# Side-chain substitutions in a minibinder for a bacterial serine-protein kinase

The target is a bacterial serine-protein kinase.

Target sequence: MQRLSFDFPADTRILAKIGNLAADAGRNAGFNDVGIGDIQLAIDEACTNTIIHGLKKDPSRTFQLIIQWKTDEIEILIHEKGEPFDPSATRIPDPEASLEDRPVGGLGIYFVRELMDKVEYRTDEEGIKTLRMVKRVSKS

Starting binder sequence: MTLEERARALAEEFRPLFEKQFIDPEYTVEVFRKDGLYVIVFTLRFKGPNGKGTYIKFTQYAEKEEDDFNAYRGVVIFLFAN

All structures and outcomes here are computational predictions, and none has been tested in the lab.

## Trial 1: K57H

K57H, in the binder's third strand, is predicted to impair binding severely. In the starting design, K57 makes a backbone hydrogen bond with target D7, while its side chain lies against that aspartate and forms a salt bridge. With histidine, the binder cannot be placed reliably on the target. Histidine is shorter and mostly uncharged, so it may be a poor partner for the carboxylate. The starting design remains the current lead.

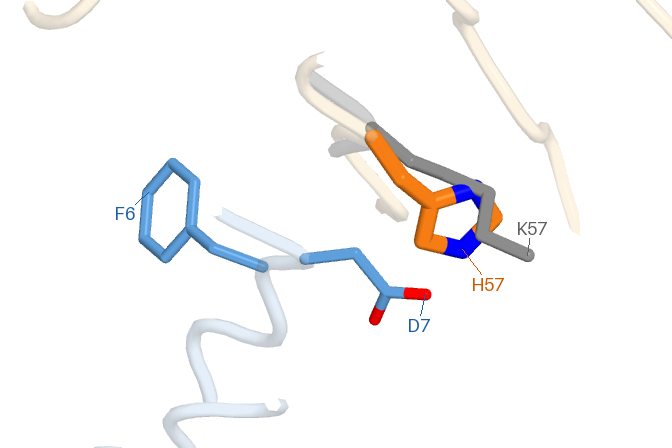
K57H laid onto the earlier design's pose, with the old side chain in gray, the new one in orange and target F6 and D7 in blue. These views use one predicted model apiece and draw its polar contacts as dashes; the discussion ignores those that don't recur across predictions.

## Trial 2: F46G and K57L

Combining F46G in the second strand with K57L is expected to reduce affinity sharply, and the pair is dropped. Binder F46 only grazes target P9, though replacing it with flexible glycine could loosen the strand. Leucine at 57 has no charge to offer target D7. No dependable complex emerges, and the blame cannot be divided between the substitutions.

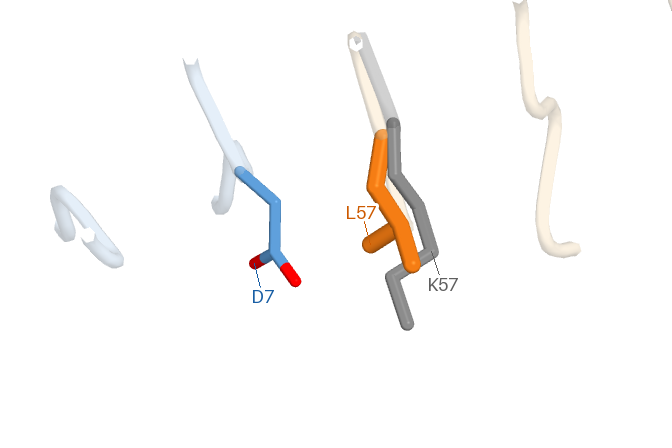
K57L beside target D7, with the variant laid onto the earlier design's pose.

## Trial 3: Y55A

A large loss of affinity is predicted for Y55A, also in the third strand. The tyrosine rests against target D7 and T62 and hydrogen bonds to both. Alanine's methyl group has neither that reach nor that polarity, which may be why the binder's placement becomes uncertain. Y55 stays.

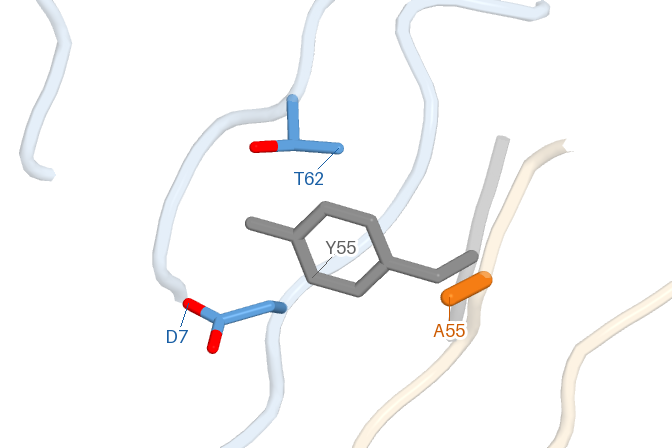
Y55A with target D7 and T62.

## Trial 4: Y55S

Serine at the same position, Y55S, is predicted to impair binding. It retains a hydroxyl but holds it close to the backbone, and it only brushes target D7, F8, P9 and T62. Nearby, binder N50 loses contact with target P59, and binder T54 with target P9. This end of the interface appears to loosen, and the current lead is unchanged.

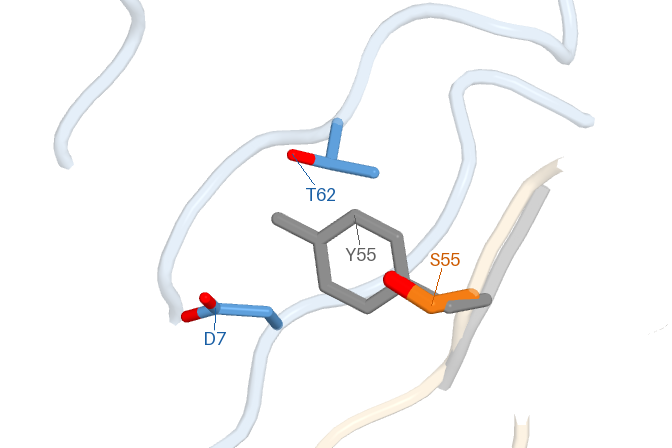
Y55S near target D7 and T62.

## Trial 5: Y55V

With Y55V, affinity is expected to fall steeply. Valine generally suits a strand, but its side chain cannot replace the tyrosine's hydrogen bonds to target D7 and T62, and no reliable binding arrangement is found. A liking for strands seems insufficient at this polar spot, so the tyrosine is retained.

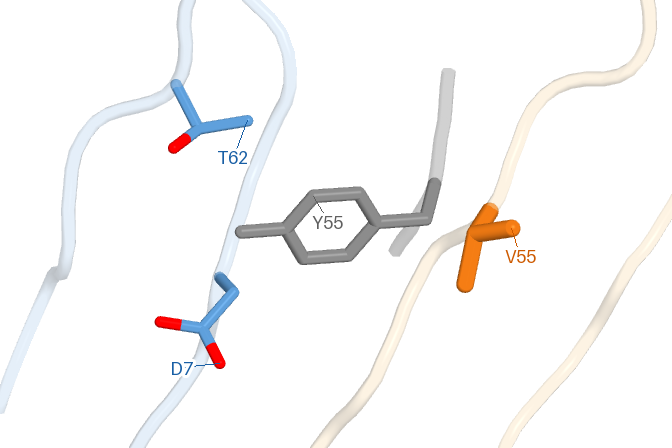
Y55V alongside target D7 and T62.

## Trial 6: G53S

G53S, early in the third strand, leaves predicted binding about the same. Both glycine and serine make only glancing contact with S60 in a target loop. There seems to be room for a small side chain but little for it to do, and the substitution is not carried forward.

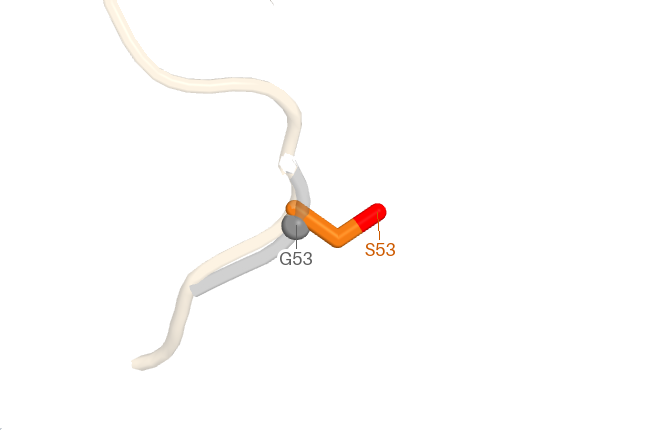
G53S, with no target residue near enough to be drawn.

## Trial 7: T54Q and Y61E

Together, the third-strand substitutions T54Q and Y61E are expected to have little effect on affinity. Binder T54 touches target P9 and hydrogen bonds to the backbone of target P59, whereas glutamine leans on both prolines without that bond. Binder Y61 lies against target R3, but glutamate finds no lasting partner, despite its complementary charge.

Elsewhere, binder Q21 gains a hydrogen bond to target K17, and binder F78 and L79 reach target D24 and F8, respectively. Meanwhile, binder N50 and K52 let go of target P59 and S60, and binder Y55 loses its hydrogen bond to target T62. The gains and losses may roughly cancel. Neither substitution is kept.

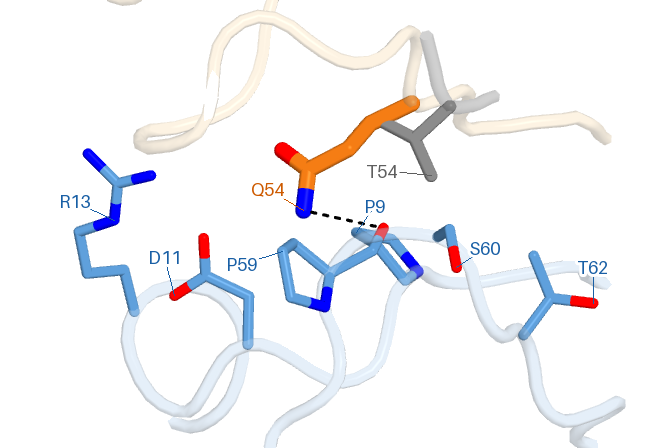
T54Q among target P9, D11, R13, P59, S60 and T62.

## Trial 8: Y55D

Y55D is predicted to impair binding greatly. In place of the tyrosine's hydrogen bonds with target D7 and T62, it would put a negative charge close to D7. Repulsion is a plausible explanation, although the modelled complex is too uncertain to show it. The current lead stands.

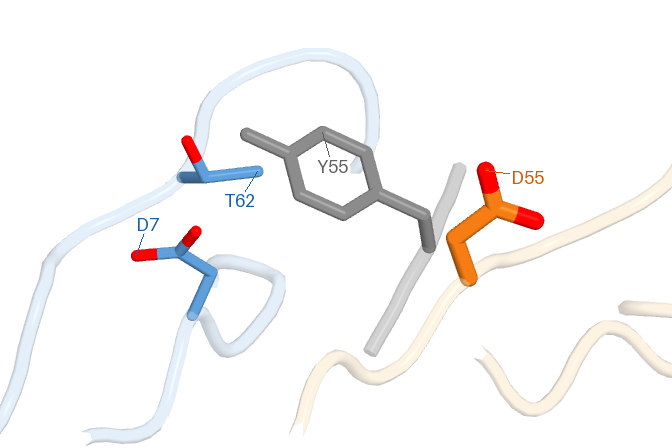
Y55D next to target D7 and T62.

## Trial 9: K57Y

Much weaker binding is expected from K57Y. Tyrosine is long and can hydrogen bond, but it lacks the flexibility and positive charge that lysine brings to target D7. Either difference could explain why the variant has no well-defined position on the target. K57 stays.

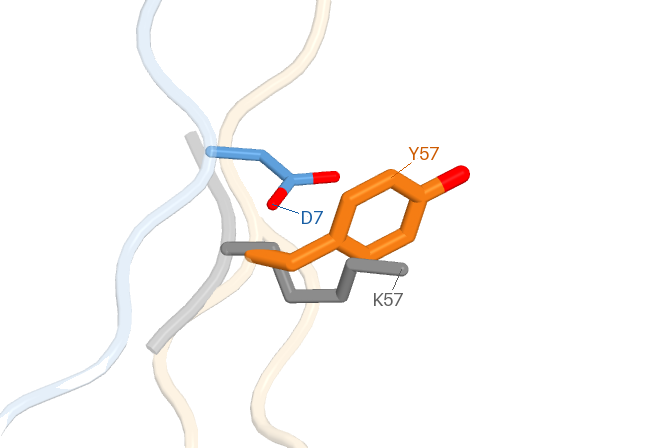
K57Y and target D7, with the variant superimposed on the earlier design's pose.

## Trial 10: K57Q

The K57Q substitution is expected to reduce affinity and is set aside. Glutamine is flexible and polar but cannot form lysine's salt bridge with target D7, and again the binder's placement is unreliable. Its resemblance to lysine may explain a milder loss than with histidine or tyrosine. Taken together, these variants suggest that a long, positively charged side chain suits this position.

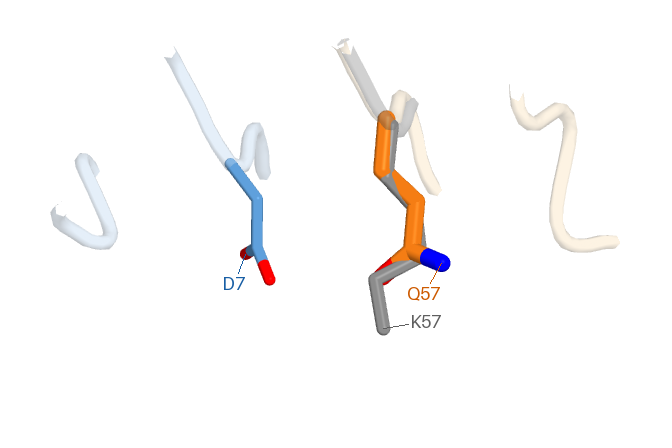
K57Q near target D7, overlaid on the earlier design's pose.

## Trial 11: Y55N

For Y55N, predicted affinity is essentially unchanged. Asparagine gives up the tyrosine's hydrogen bonds and only skims target D7, F8, P9 and T62, while binder V75 gains contact with target L4.

The tyrosine's ring and hydrogen bonds therefore seem dispensable in at least one setting. Neutral polar residues fare better here than alanine, valine or aspartate, but the local contacts do not explain why asparagine outperforms serine. The current lead keeps Y55.

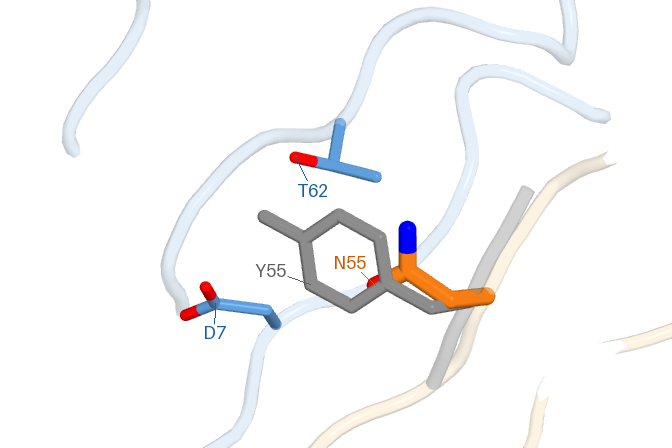
Y55N with target D7 and T62.

## Trial 12: G48L

G48L, in the second strand, is predicted to improve binding. Glycine has no persistent contact with the target, whereas leucine settles against the target loop at P59 and S60. Binder P49 and N50 give up their contacts with target P59, and binder T54 no longer touches target P9.

Proline's ring offers a nonpolar surface, and a leucine supported by a strand may cover it more effectively than the binder's loop residues do. The G48L variant becomes the current lead.

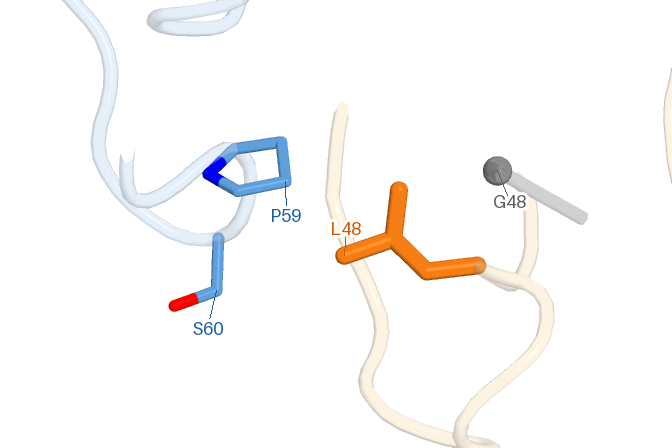
G48L beside target P59 and S60.

## Trial 13: I56L

Little change in affinity is expected from I56L in the third strand. Isoleucine sits against target F8 and P9, and leucine retains only the P9 contact. This hydrophobic spot apparently tolerates different branching in a side chain of the same size. With no predicted advantage for leucine, I56 stays.

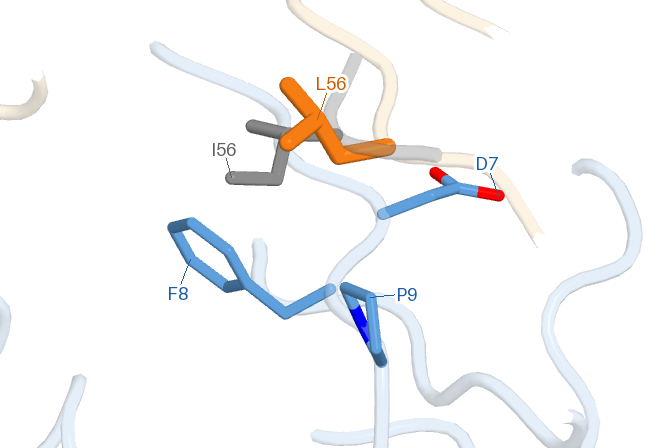
I56L with target D7, F8 and P9.

## Trial 14: L48F

Changing the newly added leucine, L48F, is predicted to impair binding severely. Phenylalanine still meets target P59 but leaves S60 for target D11 and R13. Binder T54 regains target P9, while binder K52 loses target S60 and binder Y55 loses its hydrogen bond to target D7.

The larger, rigid ring may fit this loop poorly, ending up beside charged residues and disturbing the neighboring binder strand. L48 is retained.

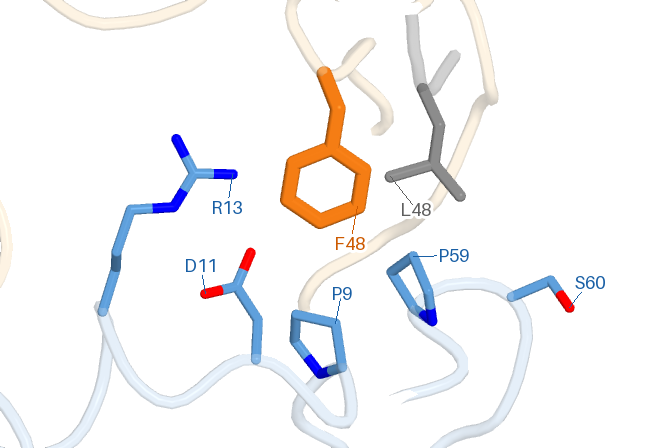
L48F among target P9, D11, R13, P59 and S60.

## Trial 15: F58M

Predicted binding holds steady with F58M in the third strand. In the current lead, the phenylalanine lies against target F6, and methionine does likewise. This suggests that the contact depends more on nonpolar bulk than on a pairing of aromatic rings. The substitution is not adopted.

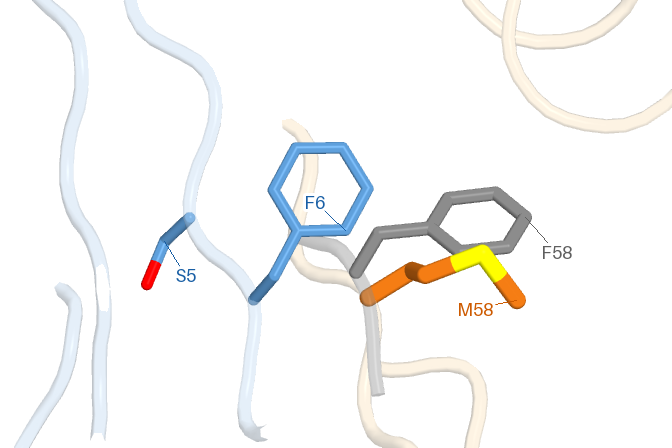
F58M near target S5 and F6.

## Trial 16: A71L

A71L, in the binder's second helix, is expected to enhance affinity. Alanine makes no sustained contact, but the longer leucine reaches L4 on a target strand. Bringing these leucines together probably buries more hydrophobic surface, next to where binder V75 meets the target. A71L joins G48L in the current lead.

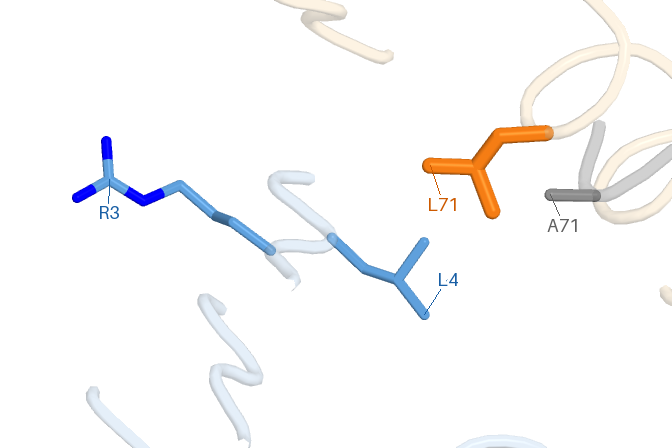
A71L with target R3 and L4.

## Trial 17: F78N

Farther along the second helix, F78N is predicted to make no appreciable difference to binding. Phenylalanine rests on N20 and L21 in a target helix, while asparagine touches only L21. Since a small polar residue can stand in for it, the ring seems to contribute little on balance. The current lead is unchanged.

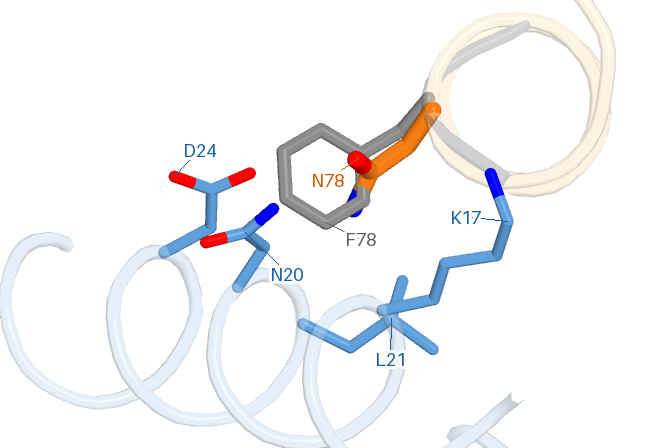
F78N near target K17, N20, L21 and D24, with the old binder laid onto the new pose.

## Trial 18: D68A and F78N

Pairing D68A with F78N, both in the second helix, is expected to enhance affinity greatly. Position 68 has no stable target contact as either aspartate or alanine. N78 again keeps target L21 and gives up N20, and now its backbone hydrogen bonds to target K17. Binder Q60 also gains contact with target L4, binder L71 reaches target Q2, and binder Y61 forms a backbone hydrogen bond with target R3, extending the strand pairing.

Because F78N alone changes little, the gain points to D68A, at least in the presence of N78. Alanine favors helices more than aspartate does, and removing a charge may help the binder settle, but either effect would be indirect. D68A is not tested alone. Both substitutions enter the current lead.

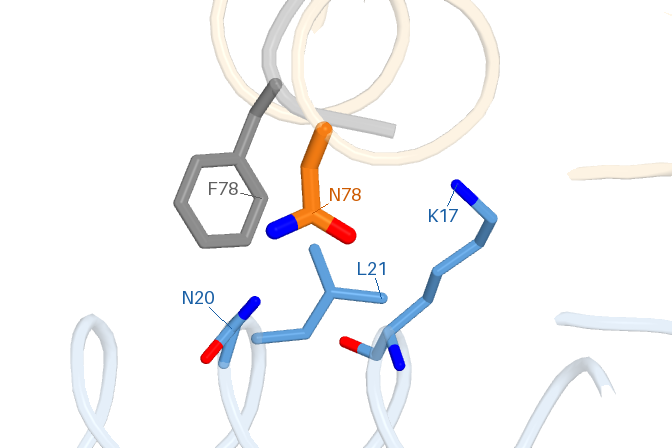
F78N with target K17, N20 and L21.

## Trial 19: A62S and V75M

A62S in the third strand and V75M in the second helix are together predicted to impair binding. Neither alanine nor serine at 62 engages the target consistently. Methionine at 75 keeps valine's contacts with target L4 and F6 and adds L21, but binder Q60 loses target L4 and binder L71 loses target Q2.

The longer methionine might nudge the helix away, or serine might unsettle the binder's own packing. The trial cannot separate these possibilities, and both substitutions are discarded.

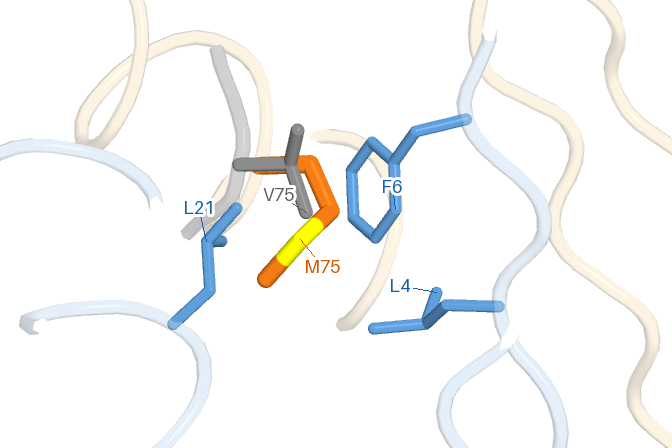
V75M among target L4, F6 and L21.

## What this target wants from a binder

The best design of the series comes from trial 18. It carries G48L, D68A, A71L and F78N, and is predicted to bind far better than the starting design, with a confidently modelled interface.

Final binder sequence: MTLEERARALAEEFRPLFEKQFIDPEYTVEVFRKDGLYVIVFTLRFKLPNGKGTYIKFTQYAEKEEDAFNLYRGVVINLFAN

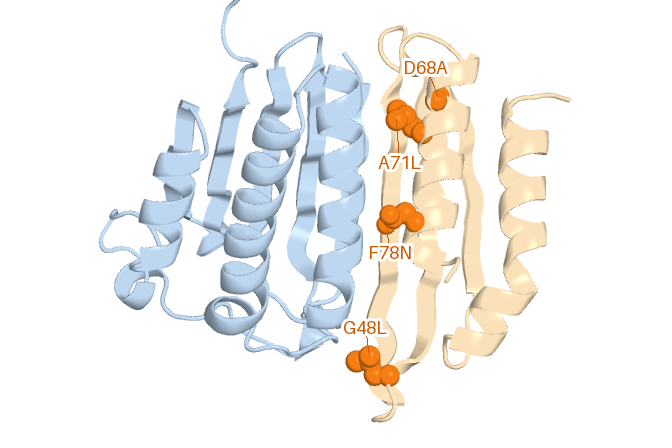
The whole final complex, with the target in pale blue, the binder in pale orange and side chains that differ from the start as orange spheres.

The predictions favor an interface built on strand pairing, with the backbones of binder K57, T59 and Y61 hydrogen bonded to target D7, S5 and R3, respectively. Lysine is the best residue tried at 57, although its salt bridge to target D7 is not evident in the final complex. At binder position 55, facing target D7 and T62, the preference is for a neutral polar side chain, specifically tyrosine or asparagine. Binder positions 56 and 58 accept modest hydrophobic variation: isoleucine or leucine against target P9, and phenylalanine or methionine against target F6.

Around that strand, the predictions favor leucine at binder position 48 to cover target P59 and S60, and leucine at 71 to meet target Q2, L4 and W69. Binder V75 covers target L4 and F6, and binder L79 lies against target F8 and K17. Alanine at 68 with asparagine at 78 is strongly favored, even though the alanine has no steady target partner.

The binder changes predicted to weaken binding, and so best avoided, are histidine, tyrosine or glutamine at 57; alanine, valine, aspartate or serine at 55; and phenylalanine at 48. F46G with K57L and A62S with V75M are disfavored as pairs, with their individual effects unresolved.